The starting design is an antibody Fv that sits against a helix and the following loop of an HMA domain-containing protein from Bacteroidota. All structures and binding changes here are computed, not measured in the lab.

Target: MATLKFKTTLMCSGCVSKVQGPLDKMEGVQNWTVDTDSADKTLTVEVDNPEVGEKVTEAVKKFGFECEPA

Starting design: VH: EVQLVESGGGLVKPGGSLRLSCAASGFTFSDSEMNWVRQAPGKGLEWVGRIRSKAYGYPTDYAAPVKGRFTISRDDSKNTLYLQMNSLKSEDTAVYYCTTDASIRGDGNPFAYWGQGTLVTVSS VL: QSVLTQPPSVSGAPGQRVTISCTGSSSNIGGGQYVYWYQQLPGTAPKLIIYGNNKRASGVPDRFSASKSGPSASLAITGLQAEDEADYYCQSFDLDLFDVDVFGTGTKVTVL

Computed backbone of the complex, before any changes:
Amino acid sequence: MATLKFKTTLMCSGCVSKVQGPLDKMEGVQNWTVDTDSADKTLTVEVDNPEVGEKVTEAVKKFGFECEPA
Amino acid sequence: EVQLVESGGGLVKPGGSLRLSCAASGFTFSDSEMNWVRQAPGKGLEWVGRIRSKAYGYPTDYAAPVKGRFTISRDDSKNTLYLQMNSLKSEDTAVYYCTTDASIRGDGNPFAYWGQGTLVTVSS
Amino acid sequence: QSVLTQPPSVSGAPGQRVTISCTGSSSNIGGGQYVYWYQQLPGTAPKLIIYGNNKRASGVPDRFSASKSGPSASLAITGLQAEDEADYYCQSFDLDLFDVDVFGTGTKVTVL
Repeated sequence: MATLKFKTTLMCSGCVSKVQGPLDKMEGVQNWTVDTDSADKTLTVEVDNPEVGEKVTEAVKKFGFECEPA
Repeated sequence: EVQLVESGGGLVKPGGSLRLSCAASGFTFSDSEMNWVRQAPGKGLEWVGRIRSKAYGYPTDYAAPVKGRFTISRDDSKNTLYLQMNSLKSEDTAVYYCTTDASIRGDGNPFAYWGQGTLVTVSS
Repeated sequence: QSVLTQPPSVSGAPGQRVTISCTGSSSNIGGGQYVYWYQQLPGTAPKLIIYGNNKRASGVPDRFSASKSGPSASLAITGLQAEDEADYYCQSFDLDLFDVDVFGTGTKVTVL
């Protein structure tokens, strides 16, 4: 179990709702949250394996948002 | 016990409109994701669309074949899901199922519970 | 709309093992999205039997099992019984279709 953090462009609840489906349904993601009030719009993800982070990054980017490891 | 009961199906001509309802009980409706899934006679399952919970502000998503023609809404005070179908086509003929995650979190279980369906027939 | 490909039918005698394949792509199963399985008995609504790739839903006997490898998933039924005769669908989430759930083409299981 590991906690990963990402800098994102998820600016509002509408943006967050677009990534809800892919993140809720992603194997190895146990929990996730987005701090839309922070400067970095930090996405925090609890994962079974740190390698899941690459899939998280790819999913968020496919939905039109920037996502880079923090 | 989770229960979902669809109603409003029937026979309609092409170009017509129909409104389906789904009465829900046995779970916290306002926390749930609700979906419509359809099945043409003798065919497989096809996702139609969804409406997310109050916590997300009720956003909706639609499958391409129905986008712009179908509208999903919900009334949390009545525990009821709606599907407004406009500009109906013969390919919309199907049994329409209401489904829910029943507010269960974790493995993202989007179609945990199903109603028995309501038949919509679009025919001239 | 994307689909997950399943064989149209499989059959087995009572007591035998049958398997049902479900082939997706890198945008769904191969991209790390969960696989779910549904049983649809004749004339009834679908019922969830497997969630989270390999977890049995409440009340589902342990003769049902599932696995996932790469872009593909498999449902196995051992000790096949007459009541298992039904249509079976896999389902996953497709990342390329912007928040779209996709179902498999369906497999009819016939008990001989």

Numbering runs sequentially along each chain. H: and L: mark the heavy and light chains, and unprefixed residues are the target's. CDR-H2 meets the helix at S17 and Q20, while CDR-L1 follows K25 to E27. CDR-L3 covers P22 and reaches K62 and F63 on a second helix.

## Position L:93

L:F93 rests against G21, P22, K25 and F63. How does L:F93->Y affect binding strength?

Prediction: It is essentially unaffected. Tyrosine keeps all but F63, and L:Q33 loses its hydrogen bond to the P22 backbone. The hydroxyl seems to add nothing, and the starting design remains the current lead.

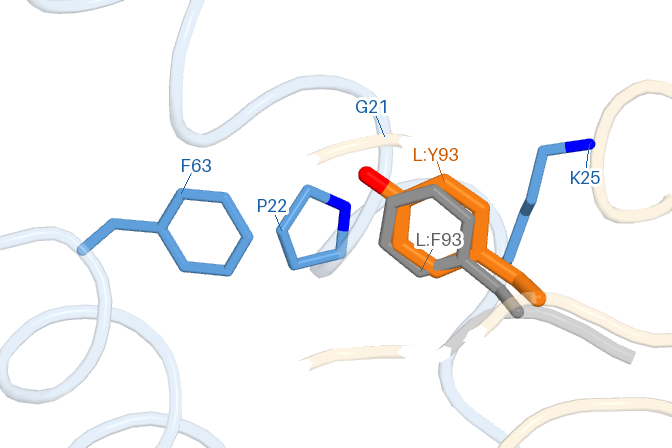
L:F93->Y beside G21, P22, K25 and F63, with the old side chain gray, the new one orange and target residues blue. The close-ups each come from a single predicted structure, whose polar contacts are dashed; the text follows the consensus of the predictions, so the two can differ.

## Position L:101

L:D101 forms a salt bridge with K25. Is L:D101->F expected to increase affinity?

Prediction: No; a decrease is expected. The mutant has no reliable placement on the target, perhaps because a neutral ring cannot balance the lysine's charge.

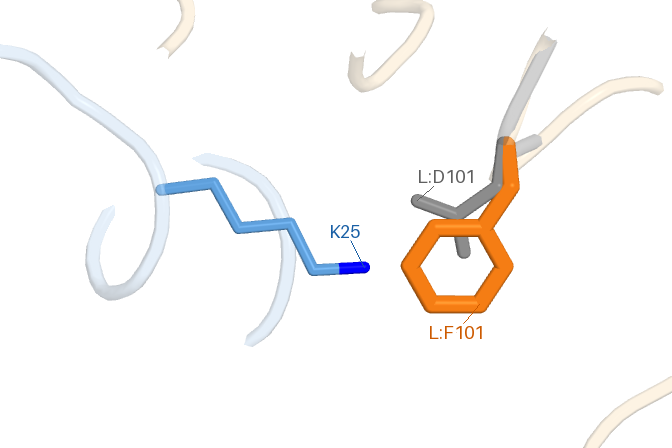
L:D101->F near K25, overlaid on the earlier pose.

## Position L:34

L:Y34 lies along K25, M26 and E27, bonding backbone to backbone with K25. Is the L:Y34->N mutant predicted to bind more strongly?

Prediction: Yes, it appears to, and it becomes the current lead. Asparagine gives up M26 but adds a side-chain hydrogen bond to the K25 backbone, which its short amide probably reaches well.

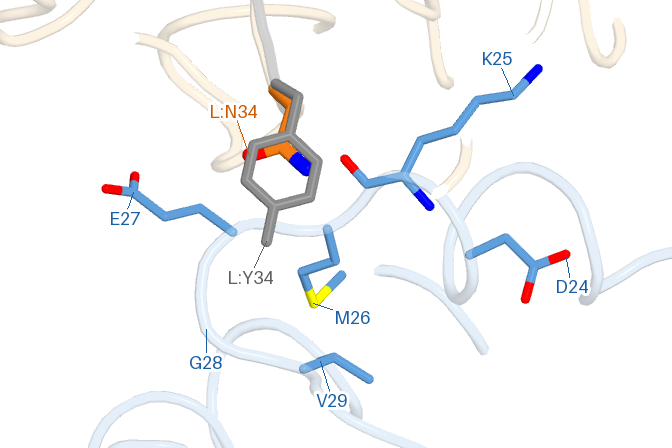
L:Y34->N beside D24 through V29.

## Position L:96

L:D96 makes a salt bridge with K62. Does L:D96->Y raise, lower or preserve binding?

Prediction: It preserves it, and the lead stays. Tyrosine only grazes K62, while H:R52 gains a hydrogen bond to the S17 backbone. This salt bridge looks dispensable.

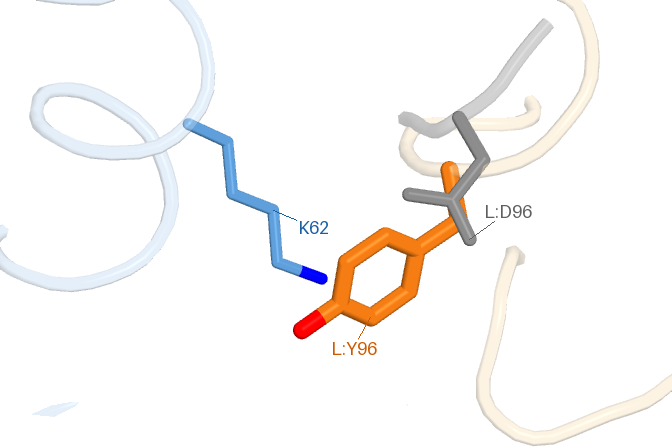
L:D96->Y beside K62.

## Positions L:36 and L:95

L:Y36 just brushes K25, and L:L95 nestles against P22, K62 and F63. Would I regret ordering L:Y36->L/L:L95->R?

Prediction: Probably; binding gets far worse, with no dependable pose. Arginine may suit a greasy patch beside a lysine poorly, but either mutation could be responsible.

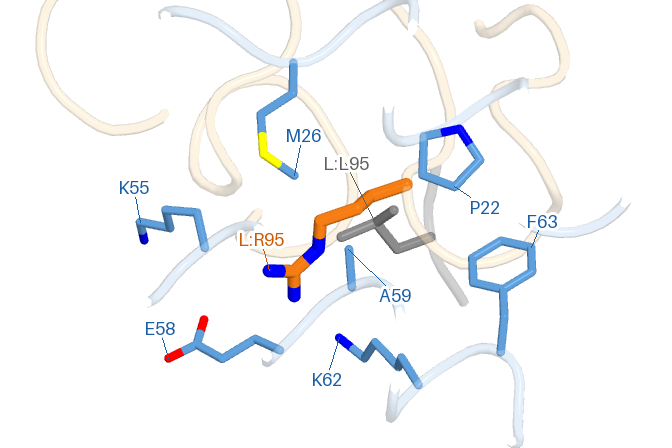
L:L95->R near P22, K62 and F63, overlaid on the earlier pose.

## Position L:96 again

The lead still pairs L:D96 with K62. Does L:D96->R compromise recognition?

Prediction: Yes, recognition is compromised. Arginine finds no lasting contact, and L:F93 loses F63. Since neutral tyrosine is tolerated, repulsion from K62 is a likelier cause than the missing salt bridge.

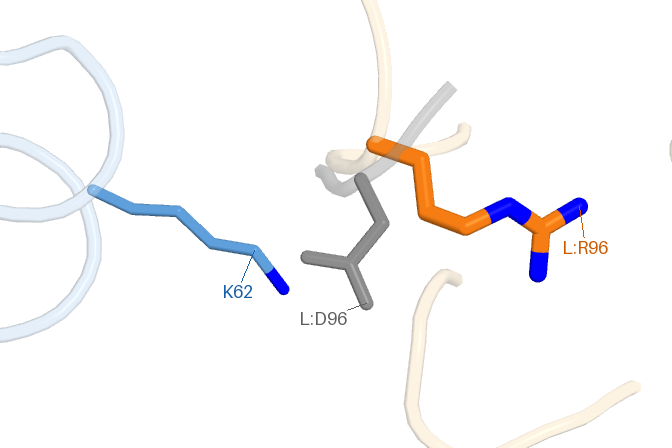
L:D96->R beside K62.

## Position L:95

L:L95 touches P22, K62 and F63. What does L:L95->Y alone do to binding strength?

Prediction: It decreases sharply, and the pose becomes uncertain. Leucine's spot between the helices may be too tight for longer or bulkier side chains.

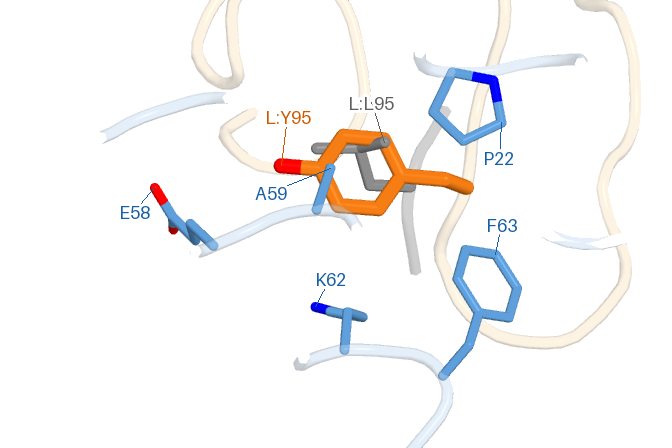
L:L95->Y near P22, A59, K62 and F63.

## Position H:109

H:N109, in CDR-H3, has no consistent target contact. Should H:N109->R increase affinity?

Prediction: Yes, an increase is expected, and this becomes the lead. Arginine makes no stable contact either, and L:L95 loses F63, so the contacts do not explain the gain.

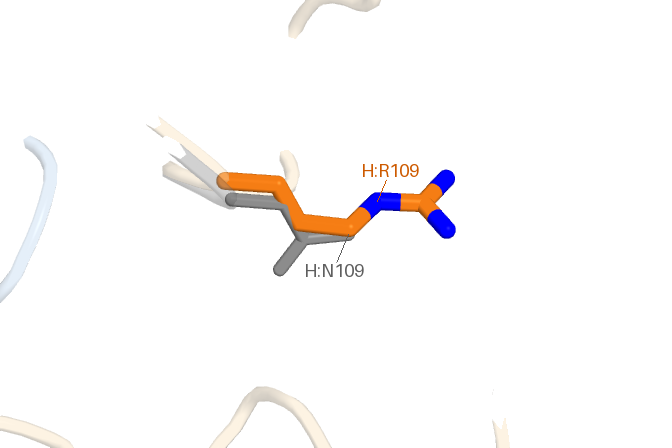
H:N109->R, with no target residue close enough to draw.

## Position L:33

L:Q33 hydrogen-bonds to the P22 backbone. Does the L:Q33->Y mutant bind more strongly?

Prediction: Yes, it appears stronger and takes the lead. The ring lies against P22, K25 and M26, and the L:G31 backbone bonds to K55. H:P110 loses K25 and L:F93 loses F63, but broader nonpolar contact plausibly outweighs the losses.

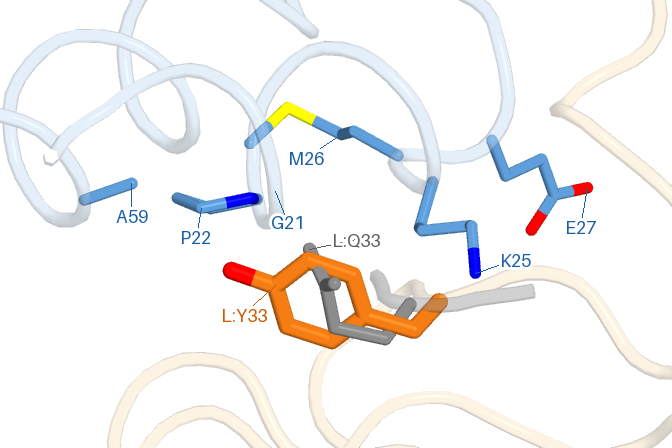
L:Q33->Y beside P22, K25 and M26.

## Position L:93 again

L:F93 now touches G21, P22 and K25. Does L:F93->W raise, lower or preserve binding?

Prediction: It lowers it. Tryptophan keeps those neighbors, the H:G108 and H:R109 backbones bond to K25, and H:R50 no longer crowds that lysine's like charge. These favorable-looking contacts leave the drop unexplained, though the larger ring may fit awkwardly.

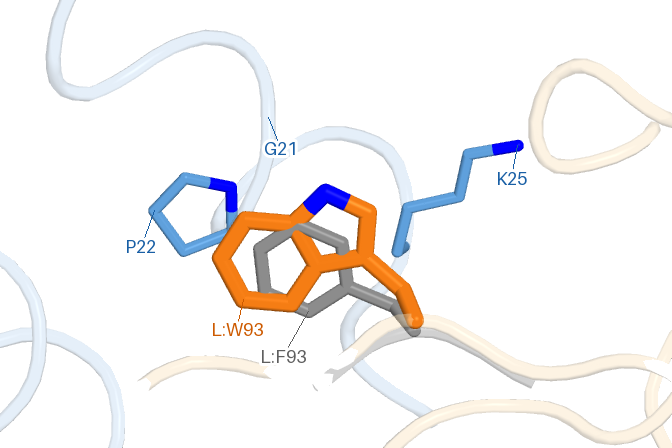
L:F93->W beside G21, P22 and K25.

## Isoleucine at L:93

With L:F93 still against G21, P22 and K25, would I regret ordering L:F93->I?

Prediction: Not really; binding is about unchanged, and phenylalanine stays. Isoleucine retains P22 and K25, although L:Y33 loses K25. A nonpolar side chain apparently suffices without a ring.

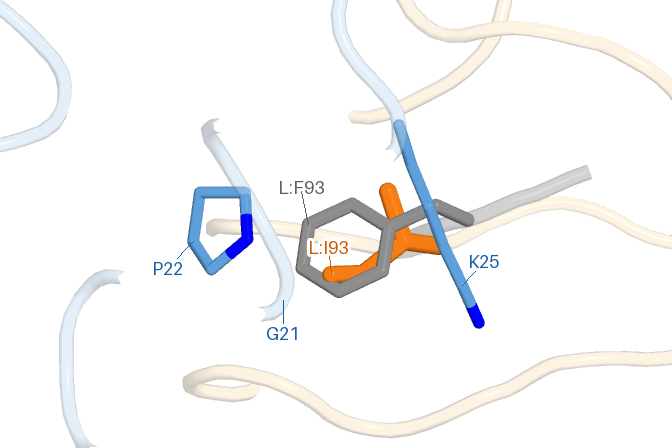
L:F93->I beside G21, P22 and K25.

## Position L:53

L:N53, in CDR-L2, hydrogen-bonds to E27. Does L:N53->S compromise recognition?

Prediction: No, recognition is unaffected, and the lead stays. Serine also bonds to E27. The H:R109 backbone gains a bond to K25, while L:G31 loses its bond to K55.

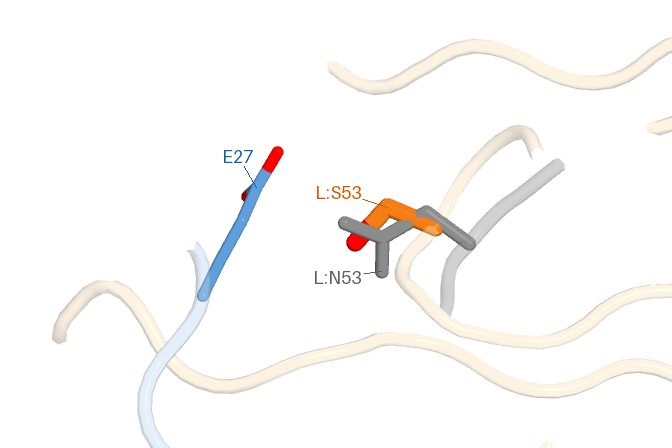
L:N53->S beside E27.

## Position L:53 again

L:N53->G removes the side chain that bonds to E27. What is the impact on binding strength?

Prediction: Little changes, and asparagine is kept. Glycine scarcely reaches E27. H:R109 and L:G31 shift as with serine, and H:R52 bonds to the S17 backbone. The E27 bond seems optional, perhaps because L:K68 also pairs with that glutamate.

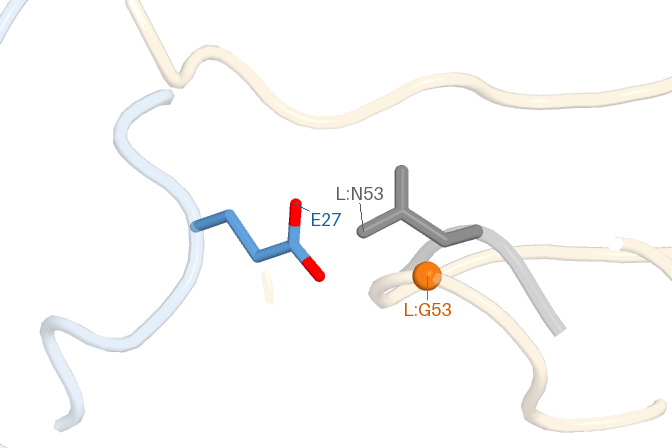
L:N53->G beside E27.

## Position H:101

H:D101, in CDR-H3, makes no persistent contact. Is H:D101->E expected to increase affinity?

Prediction: Yes, an increase is expected, making this the lead. Glutamate just reaches K25, H:R109 settles against that lysine and L:D99 meets F63, while L:N34 loses E27. The longer side chain may bring negative charge usefully closer to K25.

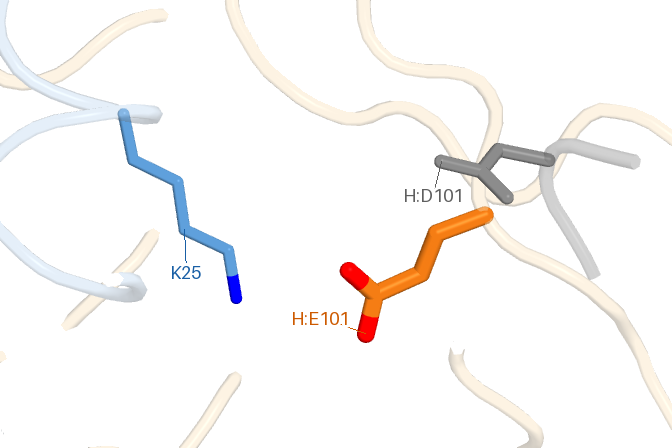
H:D101->E near K25, with the old binder overlaid on the new pose.

## Position H:106

H:G106 skims G28, V29 and Q30. Is the H:G106->Q mutant predicted to bind more strongly?

Prediction: No, it appears comparable, so glycine stays. Glutamine only brushes Q30. H:E101 forms a salt bridge with K25 and L:N34 regains E27, but H:R109 loses K25, so the changes may cancel.

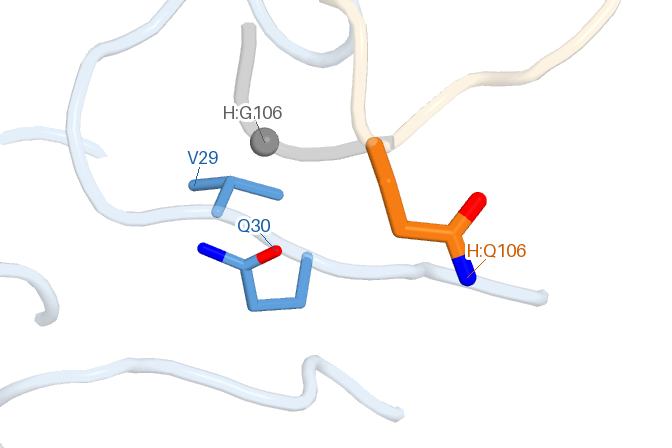
H:G106->Q beside V29 and Q30.

## Positions H:33 and L:99

H:E33 lightly touches Q20, and L:D99 lies against F63. Does H:E33->W/L:D99->N raise, lower or preserve binding?

Prediction: It raises it, and both mutations join the lead. Tryptophan covers Q20, G21 and D24, and asparagine bonds to the K18 backbone. H:Y56 reaches S13, H:E101 pairs with K25 and H:G106 bonds to the G28 backbone, while L:G31 loses K55. Fuller coverage of the helix may help, but neither mutation can be credited alone.

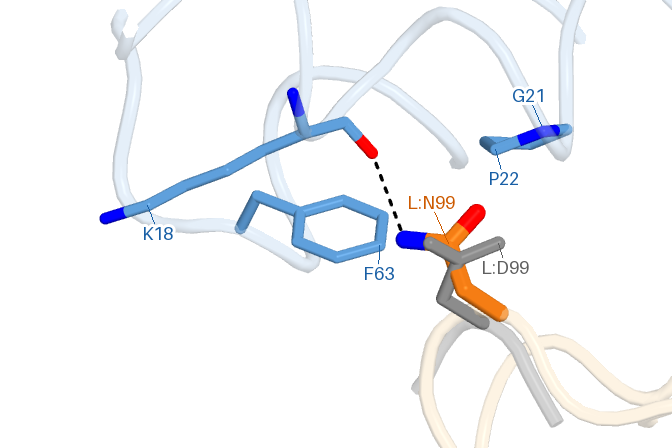
L:D99->N beside K18, G21, P22 and F63.

## Position L:34 again

L:N34 touches E27 and holds the K25 backbone through both its backbone and side chain. Would I regret ordering L:N34->Q?

Prediction: Probably; binding gets worse. The side-chain bond disappears, as do H:G106's backbone bonds to G28 and V29. Glutamine likely carries the amide too far out.

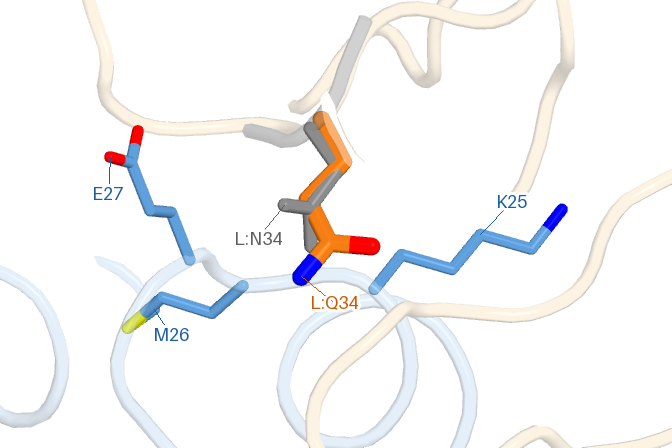
L:N34->Q beside K25, M26 and E27.

## Lysine at L:93

L:F93 sits against G21, P22 and K25. Does L:F93->K compromise recognition?

Prediction: Yes, severely, and no trustworthy pose emerges. A positive charge is probably unwelcome on this nonpolar surface next to K25.

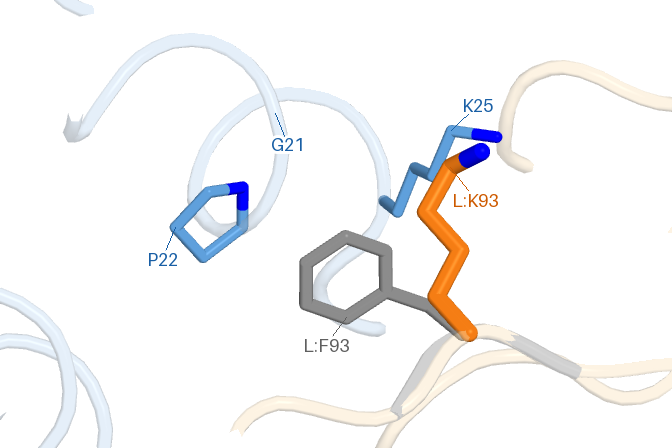
L:F93->K near G21, P22 and K25, overlaid on the earlier pose.

## The resulting design

The best design carries H:E33->W/H:D101->E/H:N109->R/L:Q33->Y/L:Y34->N/L:D99->N. It is predicted to bind far better than the start, with a confidently modelled interface in which H:R109 now forms a salt bridge with D24.

Final design: VH: EVQLVESGGGLVKPGGSLRLSCAASGFTFSDSWMNWVRQAPGKGLEWVGRIRSKAYGYPTDYAAPVKGRFTISRDDSKNTLYLQMNSLKSEDTAVYYCTTEASIRGDGRPFAYWGQGTLVTVSS VL: QSVLTQPPSVSGAPGQRVTISCTGSSSNIGGGYNVYWYQQLPGTAPKLIIYGNNKRASGVPDRFSASKSGPSASLAITGLQAEDEADYYCQSFDLDLFNVDVFGTGTKVTVL

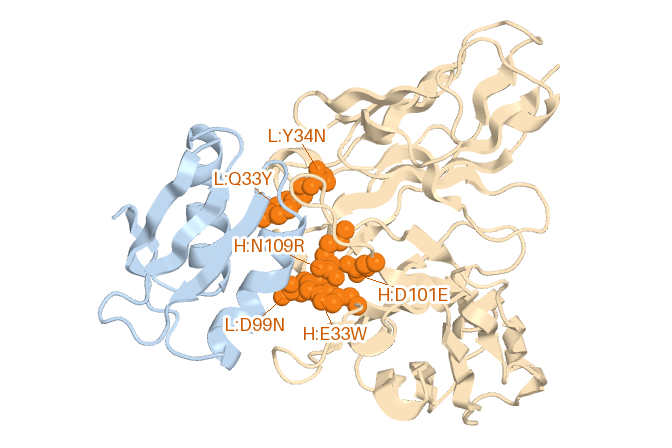
The final complex, with the target pale blue, the binder pale orange and side chains that differ from the start as orange spheres.

## What this target wants

The predictions favor an interface centered on K25, with acidic partners at L:101 and H:101 and an asparagine at L:34 to bond with its backbone. Around P22 they favor nonpolar contact: tyrosine at L:33, leucine at L:95 and a medium-sized side chain at L:93, where phenylalanine, tyrosine and isoleucine all serve. Arginine at H:109 is favored, as is the combination of tryptophan at H:33 and asparagine at L:99. L:53 and H:106 tolerate the changes tried, and L:96 accepts neutral tyrosine.

The predictions disfavor positive charge at L:93 or L:96, beside the target's lysines. They also disfavor extra bulk, whether tryptophan at L:93, tyrosine at L:95, or glutamine or tyrosine at L:34, and trading the acid at L:101 for phenylalanine.